# Side-chain swaps in a nanobody against a DUF2653 protein

The target is a DUF2653 domain-containing protein from Bacillales.

Target sequence: MEKITFAEEHLINAICIHVASKKQIQPQDVEVELMWDEEYGFSAEVYSLGRKQVFIEVNLIEAIRYYLETQMQLNPYTAGIELVLDEEEGIMAHVTYRS

Starting nanobody, numbered sequentially along the chain: EVQLVESGGGLVQPGGSLRLSCAASGRTFFINDMAWYRQAPGKGRELVAGITWNGNIYYADSVKGRFTISRDNAKNTLYLQMNSLRPEDTAVYYCVAATIFDVGGDYLPEEDYKYWGQGTLVTVSS

Computed backbone of the complex, before any changes:
Amino acid sequence: MEKITFAEEHLINAICIHVASKKQIQPQDVEVELMWDEEYGFSAEVYSLGRKQVFIEVNLIEAIRYYLETQMQLNPYTAGIELVLDEEEGIMAHVTYRS
Amino acid sequence: EVQLVESGGGLVQPGGSLRLSCAASGRTFFINDMAWYRQAPGKGRELVAGITWNGNIYYADSVKGRFTISRDNAKNTLYLQMNSLRPEDTAVYYCVAATIFDVGGDYLPEEDYKYWGQGTLVTVSS
């Protein structure tokens, strides 16, 4: 079992890369703020192209899969992906590959 | 996982009316924005109408005053009432949904709609 942990800044970077690819802009032109809410769970505010959008957990997981495939050359569909709120480290992601 | 199924398409004469329905199923709790797109033969997809997460409604200029979009959140159903239909309205109509939403309540670009139905054909012909 292999485990990859995305700290908050790496998770933000993954989201920037994914959004930039979809919108055909540069990752540095995307601003992201991660959030957690009791009612809605994990989300991000994403600024790009003069607009502020909210991405929810399923969208964050999609960005992590894109990062695994394009930046790490790993199979994103065999991974277990879990977002967690750590009291000390903030919003993180754990990626687990079996065997 | 969200599935969208359109219904209500068919053949209608110019000046006629149709009402499209879109039933959403699966993890619909996470749906925020919904819209109708259409694609005429040999053309790209285009936005027809949409409803945002906070209830804002928008229409393409070509359908304003003729089409009415509505949404029943309790039934997870999106509707499009199409009146005064014209031959240029002939297209496959797609129900679409997004989990992403614009904070200001503006409509989303096509690439932000993650879920797409299989479409329902509307033909407006004599």
């Amino acid at each position: 079992m292999e485990k990859i942990t995305f700290a908050e800044e790496h998770l933000i970077n993954a989201i920037c890369i994914h959004v930039a690819s979809k919108k055909q802009i540069q990752p540095q032109d995307v601003e992201v703020e991660l959030m957690w809410d009791e009612e809605y769970g994990f989300s991000a505010e994403v600024y790009s192209l003069g607009r502020k959008q909210v991405f929810i957990e399923v969208n964050l997981i999609e960005a992590i899969r894109y990062y695994l495939e394009t930046q790490m050359q790993l199979n994103p569909y065999t991974a277990g992906i879990e977002l967690v709120l750590d009291e000390e480290e903030g919003i993180m992601a754990h990626v687990t590959y079996r065997s | 996982e969200v599935q969208l199924v359109e219904s209500g398409g068919g053949l209608v004469q110019p000046g006629g009316s149709l009402r499209l329905s879109c039933a959403a199923s699966g993890r619909t709790f996470f749906i925020n924005d919904m819209a109708w797109y259409r694609q005429a033969p040999g053309k790209g997809r285009e936005l027809v109408a949409g409803i945002t997460w906070n209830g804002n409604i928008y229409y393409a200029d070509s359908v304003k005053g003729r089409f009415t979009i509505s949404r029943d959140n309790a039934k997870n159903t999106l509707y499009l009432q199409m009146n005064s239909l014209r031959p240029e309205d002939t297209a496959v109509y797609y129900c679409v949904a997004a989990t992403i939403f614009d904070v200001g309540g503006d409509y989303l670009p096509e690439e932000d709609y993650k879920y797409w139905g299989q479409g329902t054909l509307v033909t407006v012909s004599s």

Every structure here, and every verdict on whether a swap strengthens, weakens or maintains binding, comes from computation rather than measurement.

1. Q: What does Glu111Trp, in the binder's CDR3 loop, do to the starting design? A: The mutant ranks worse, so the start remains the incumbent, the best design so far. Glu111 only grazes the target's helical Lys22 and Lys23, and the tryptophan version cannot be placed reliably. An acid probably suits these positive neighbours better than a bulky neutral ring does.

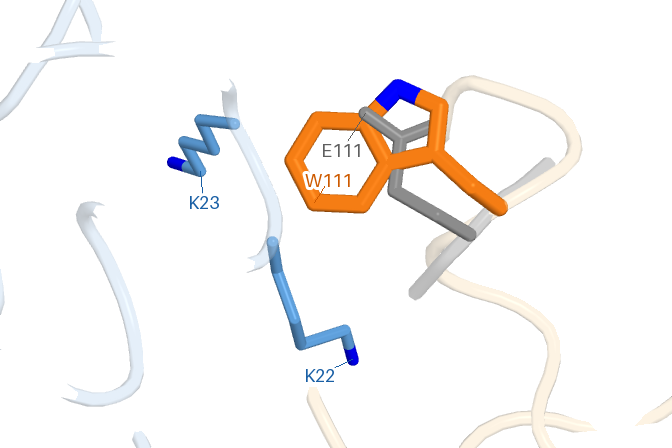
Glu111Trp near target Lys22 and Lys23, with the old side chain gray, the new one orange and target residues blue. Dashes in these pictures mark polar contacts in a single prediction; some don't hold up in repeat predictions, and the text doesn't count them.

2. Q: How does Asp102Tyr, also in CDR3, fare? A: Computed binding goes down sharply. Asp102 forms a salt bridge with Arg51 on a target strand, while the mutant has no dependable binding geometry. Tyrosine is uncharged and much larger, so either the lost charge pair or the added bulk could be responsible.

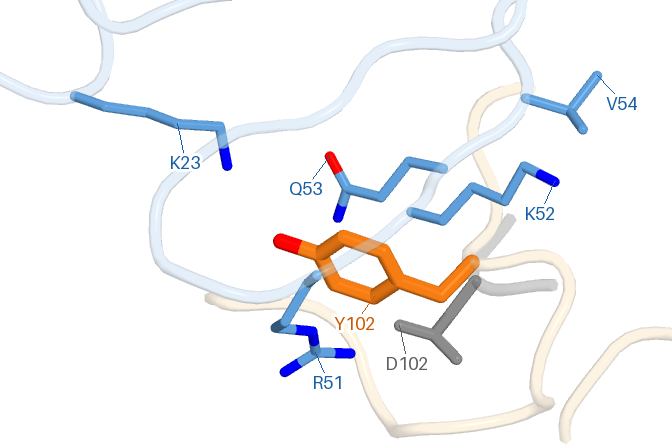
Asp102Tyr with target Arg51, Lys52 and Gln53.

3. Q: What follows from pairing Phe101Val with Leu108Asp in CDR3? A: The pair ranks far worse. Phe101 rests against target Val54, and their backbones share a hydrogen bond; Leu108 just brushes target Arg51 and Gln53. The new contacts are uncertain. Valine can still make backbone bonds, so lost ring packing is a plausible cause, but neither swap is tested alone.

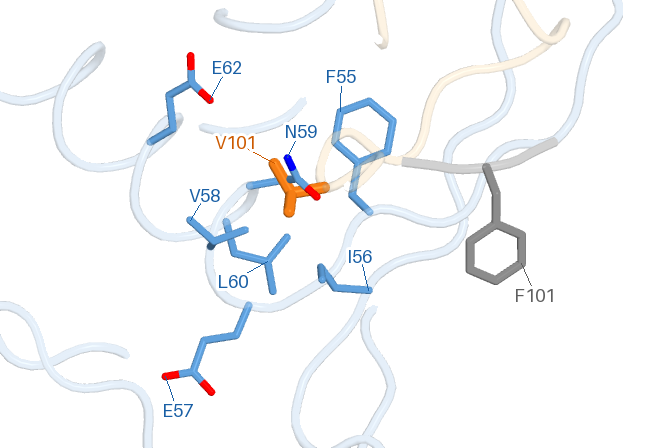
Phe101Val with target Phe55, Ile56 and Asn59.

4. Q: What if Asp102Tyr and Asp112Tyr are made together in CDR3? A: They are predicted to impair binding severely, and no trustworthy complex emerges. In the incumbent, Asp102 pairs with target Arg51, while Asp112 makes a salt bridge to target Lys23 and a hydrogen bond to target Gln53. Both charges disappear, although Asp102Tyr is already very damaging by itself.

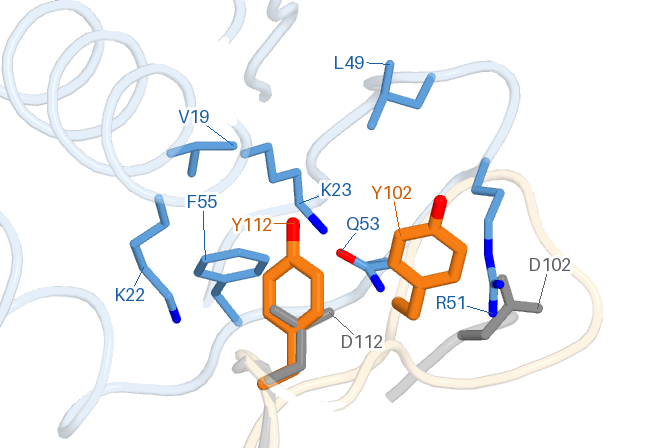
Asp102Tyr and Asp112Tyr with target Lys23, Arg51 and Gln53.

5. Q: How do the CDR3 swaps Tyr107Ile and Lys114Asn compare with the incumbent? A: The modelled interface improves, and both are carried forward. Position 107 keeps its backbone hydrogen bond to target Arg51. Position 114 gives up a salt bridge with target Glu62 and now only skims that residue and target Asn59. Elsewhere, binder Asp106 gains a backbone hydrogen bond to target Arg51, and binder Glu111 a salt bridge with target Lys23. The loop may settle more favorably, though neither swap can take sole credit.

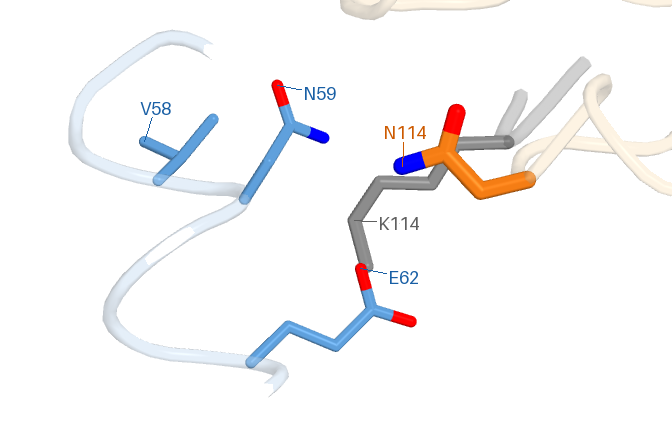
Lys114Asn with target Val58, Asn59 and Glu62.

6. Q: What is the effect of Thr99Phe with Asp112Arg, both in CDR3? A: This mutant ranks far worse than the new incumbent. Thr99 nestles against target Ile56 and Val58 and hydrogen-bonds to target Asn59; Asp112 engages target Lys23 and Gln53. The mutant's placement is unresolved, but the ring may crowd the first site while arginine repels the lysine at the second.

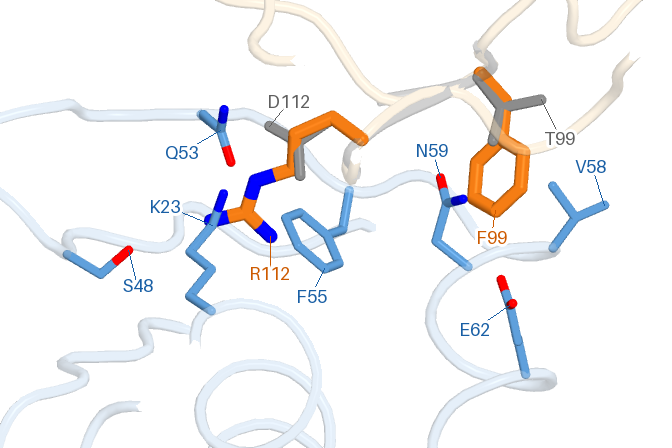
Thr99Phe and Asp112Arg with target Lys23, Gln53, Val58 and Asn59.

7. Q: What does Thr99Arg do alone? A: It is predicted to diminish binding greatly, leaving no convincing docked arrangement. Threonine offers a methyl group and a hydroxyl on one short side chain, a good match for the target's nonpolar Ile56 and Val58 and polar Asn59. Long, charged arginine probably cannot reproduce that close fit.

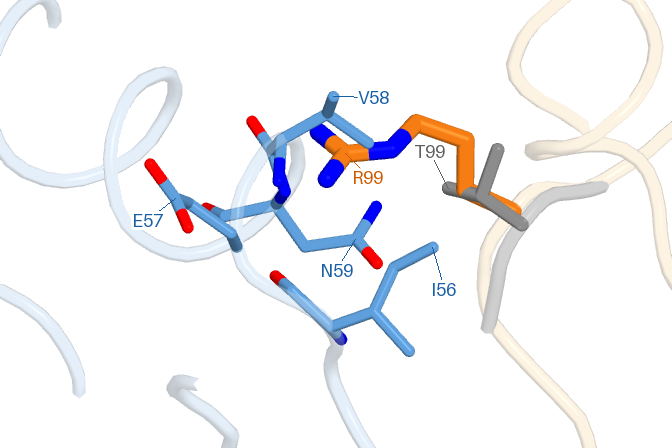
Thr99Arg with target Ile56, Val58 and Asn59.

8. Q: Where does Thr99Lys plus Asn114His rank? A: It ranks far worse, and its contacts cannot be read with confidence. Asn114 has only marginal contact with target Asn59 and Glu62, whereas Thr99 both packs and hydrogen-bonds. By analogy with arginine, lysine at 99 is the likelier cause, though the histidine may contribute.

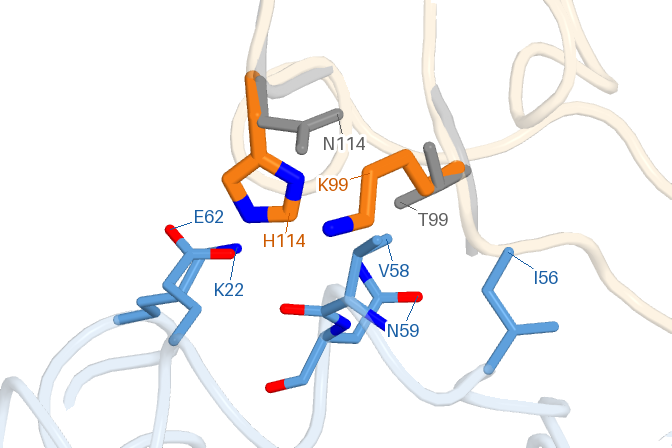
Thr99Lys and Asn114His with target Ile56, Asn59 and Glu62.

9. Q: How does the design respond to Thr99Trp and Pro109Gln in CDR3? A: Computed binding falls steeply, with no reliable bound structure. Tryptophan may be too large for threonine's place beside target Ile56 and Val58. Pro109 hardly meets target Lys23 and Arg51, but replacing its rigid ring could also loosen the loop.

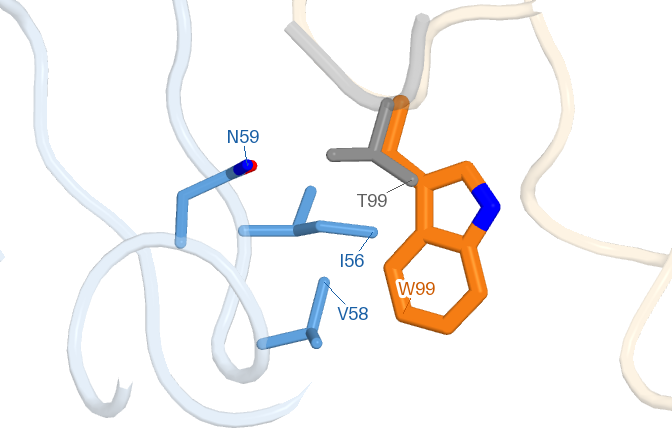
Thr99Trp with target Ile56, Val58 and Asn59.

10. Q: What comes of combining Ile100Tyr and Leu108Arg in CDR3? A: The modelled interface deteriorates badly. Ile100 lies against Gln53 and Phe55 on the target strand, and Leu108 sits at the fringe of target Arg51 and Gln53. Where the replacements sit is unclear. Tyrosine might overfill the packing site, and arginine would bring a positive charge near the target's Arg51.

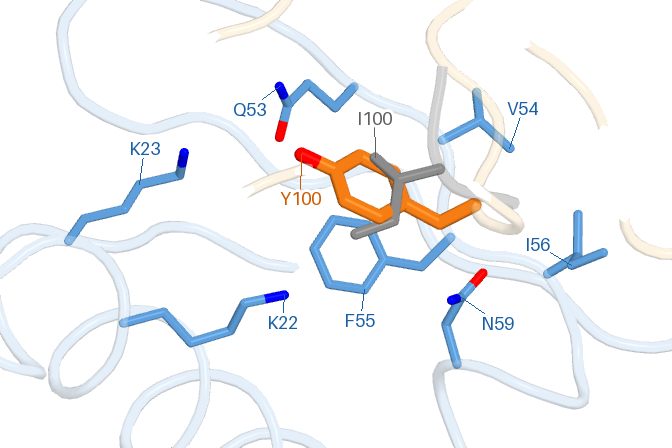
Ile100Tyr with target Gln53, Phe55 and Asn59.

11. Q: What about Ile100Arg as a single swap? A: It is predicted to impair binding heavily, and the binder no longer finds a well-defined position. This isolates position 100, where a branched hydrocarbon covers target Gln53 and Phe55. Arginine probably fits that surface poorly, and its charge would be costly to shield from water.

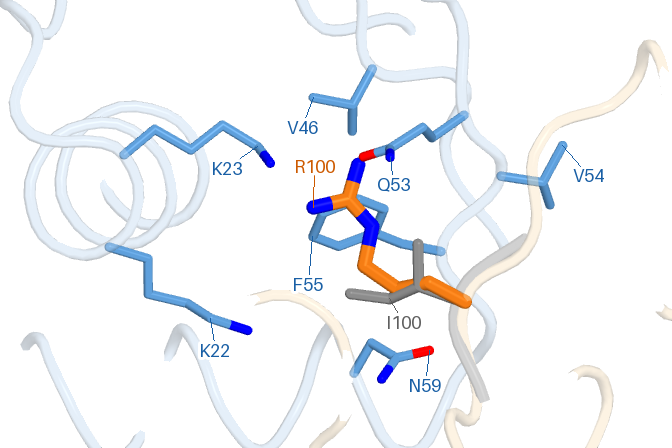
Ile100Arg with target Lys23, Gln53 and Phe55.

12. Q: What happens with Thr99Asp and Leu108His? A: The mutant ranks far worse and yields no credible complex. Aspartate is close to threonine in size but would set a charge beside the target's nonpolar Ile56 and Val58, so smallness alone may not suffice at 99. That reading is tentative, since the lightly contacting Leu108 changes too.

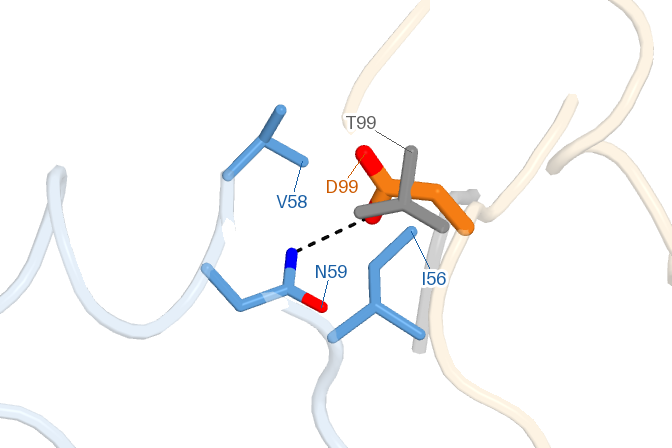
Thr99Asp with target Ile56, Val58 and Asn59.

13. Q: How do Asn32Leu in CDR1 and Glu111Met in CDR3 fare together? A: Computed binding goes down a long way. Position 32 makes no lasting target contact in either form. Glu111 has a salt bridge with target Lys23 and a backbone hydrogen bond to target Lys22; methionine merely leans on Lys23. The binder also loses Asp112's salt bridge to target Lys23, Asp106's backbone bond to target Arg51 and Val103's packing against target Gln53. Glu111 may therefore steady much of the loop, though an indirect effect of Leu32 remains possible.

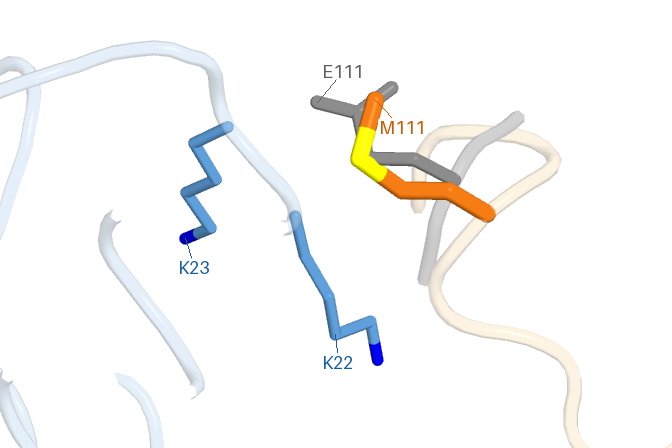
Glu111Met with target Lys22 and Lys23.

14. Q: What does Val103Gln in CDR3 do? A: It ranks worse. Val103 shares a backbone hydrogen bond with target Lys52 and packs against that residue and target Gln53. Glutamine keeps the Lys52 contacts and adds a hydrogen bond to target Glu45, but loses the Gln53 packing. Backbone bonds from binder Asp106 to target Arg51 and binder Glu111 to target Lys22 also vanish. The new polar contact apparently does not repay these losses.

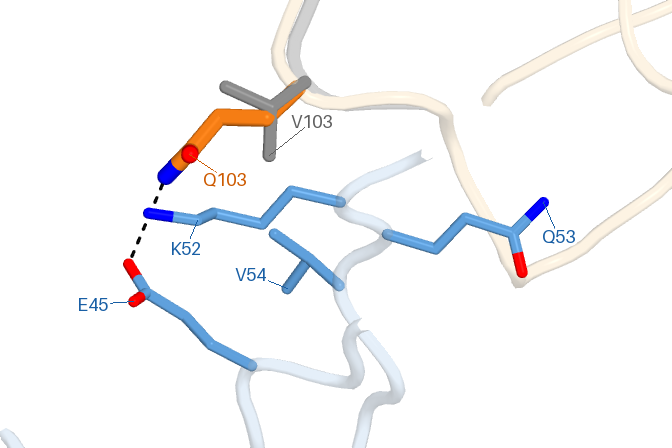
Val103Gln with target Glu45, Lys52 and Gln53.

15. Q: What results from Asp102Trp together with Ile107Asp? A: The pair is predicted to diminish binding drastically, and its bound geometry is uncertain. Tryptophan cannot keep Asp102's salt bridge with target Arg51, echoing the tyrosine swap there. Ile107 bonds to the same arginine through its backbone, and an acid at 107 seemingly offers no rescue.

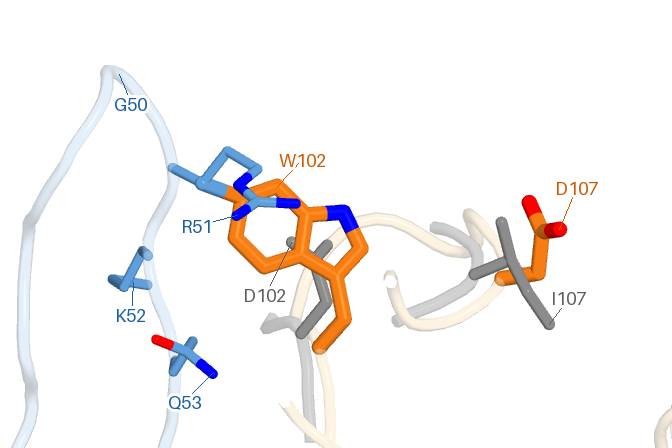
Asp102Trp and Ile107Asp with target Gly50, Arg51 and Lys52.

16. Q: How does Asp112Asn compare with the incumbent? A: It ranks far worse, with no secure placement on the target. Aspartate forms a salt bridge with target Lys23 and a hydrogen bond with target Gln53. Asparagine has nearly the same shape and can still hydrogen-bond, which points to the negative charge as the property that matters.

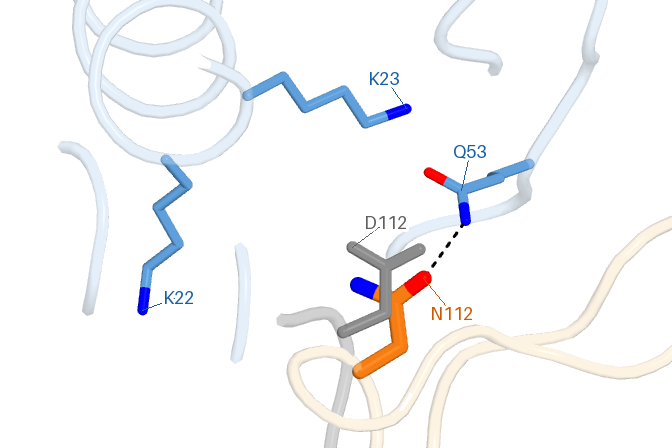
Asp112Asn with target Lys22, Lys23 and Gln53.

17. Q: What is the effect of Phe30Ile in CDR1? A: The swap is predicted to boost binding, and this mutant becomes the incumbent. Both side chains rest on Ile56 in a target loop, so the contacts do not explain the gain. The smaller, branched isoleucine may simply fit more comfortably.

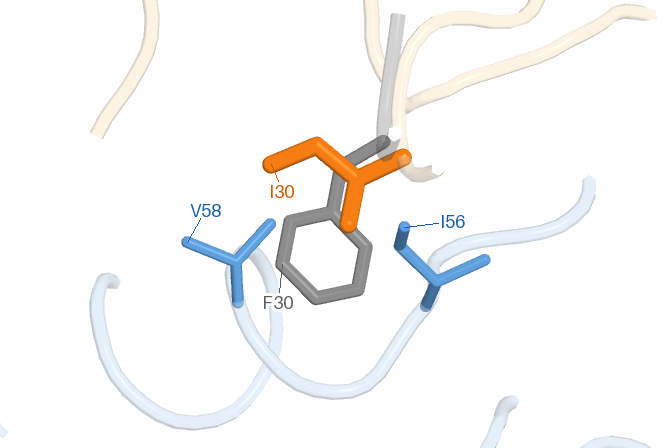
Phe30Ile with target Ile56 and Val58.

18. Q: What do Asp106Arg and Asn114Asp do together in CDR3? A: Computed binding goes up, and both swaps join the incumbent. Asp114 replaces faint contacts with target Asn59 and Glu62 by a salt bridge to target Lys22. Asp106 by now only grazes target Arg51, whereas Arg106 packs against it, despite their like charges, and hydrogen-bonds to the backbone of target Gly50. Either set of new contacts could account for the gain.

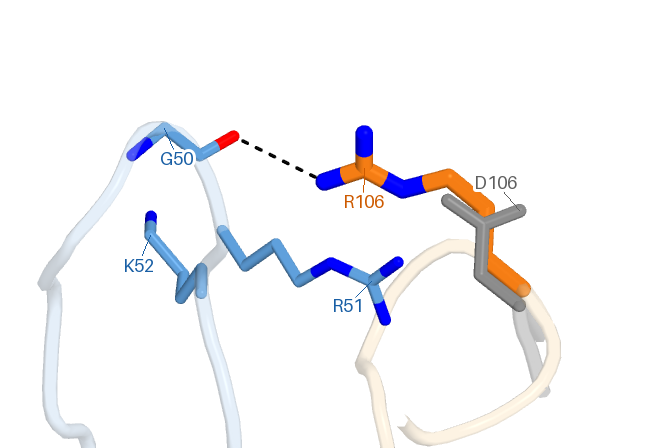
Asp106Arg with target Gly50, Arg51 and Lys52.

19. Q: How do Gly104Asp and Arg106Asn in CDR3 fare? A: Predicted binding is about unchanged, and the incumbent stays. Position 104 has no steady target contact before or after. Asn106 loses arginine's bond to target Gly50 and scarcely reaches target Arg51. Relief of charge repulsion may offset the lost contacts, or they may matter little; the accompanying swap leaves this open.

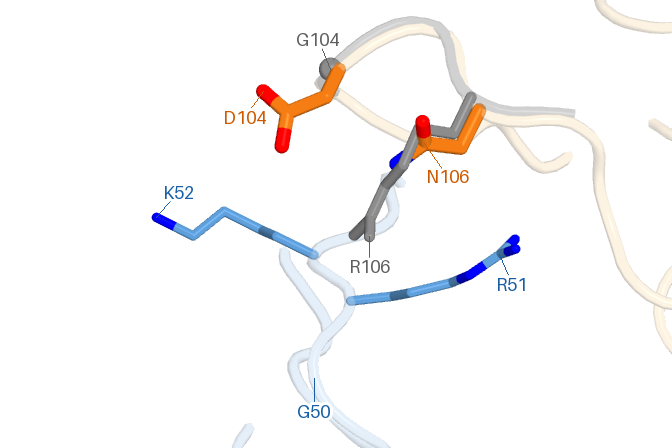
Arg106Asn and Gly104Asp with target Gly50, Arg51 and Lys52.

The best design overall is mutant 18, which carries Phe30Ile, Asp106Arg, Tyr107Ile and Lys114Asp relative to the start. It ranks far better than the start, and its interface is predicted with confidence.

Final sequence: EVQLVESGGGLVQPGGSLRLSCAASGRTFIINDMAWYRQAPGKGRELVAGITWNGNIYYADSVKGRFTISRDNAKNTLYLQMNSLRPEDTAVYYCVAATIFDVGGRILPEEDYDYWGQGTLVTVSS

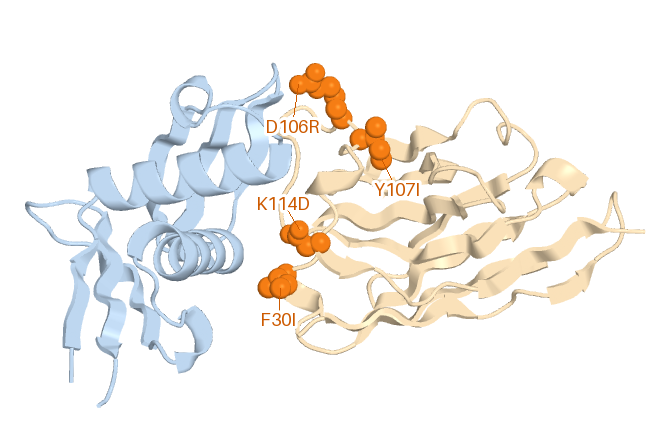
The whole final complex, with the target pale blue, the binder pale orange and side chains that differ from the start as orange spheres.

The predictions favor a binder whose CDR3 runs along the target's strand, with binder Phe101 and Val103 pairing backbone to backbone with target Val54 and Lys52. Nearby they favor compact, branched side chains: Thr99 against target Ile56, Val58 and Asn59, Ile100 on target Phe55, Val103 on target Lys52 and Gln53, and CDR1's Ile30 on target Ile56. Position 107 bonds through its backbone and accepts isoleucine, while 106 appears to accommodate arginine or asparagine.

They also favor acids facing the target's helical lysines, with binder Glu111 and Asp112 at target Lys23 and binder Asp114 at target Lys22. The evidence is clearest for Asp112, where even the matching amide ranks far worse. Binder Asp102 is worth keeping too: its salt bridge with target Arg51 is not among the final contacts, but every mutant with an aromatic residue there ranks far worse.

The changes to avoid, by these predictions, are bulky or charged side chains at binder positions 99 and 100, glutamine at 103, large rings at 102, and loss of the negative charge at 111 or 112.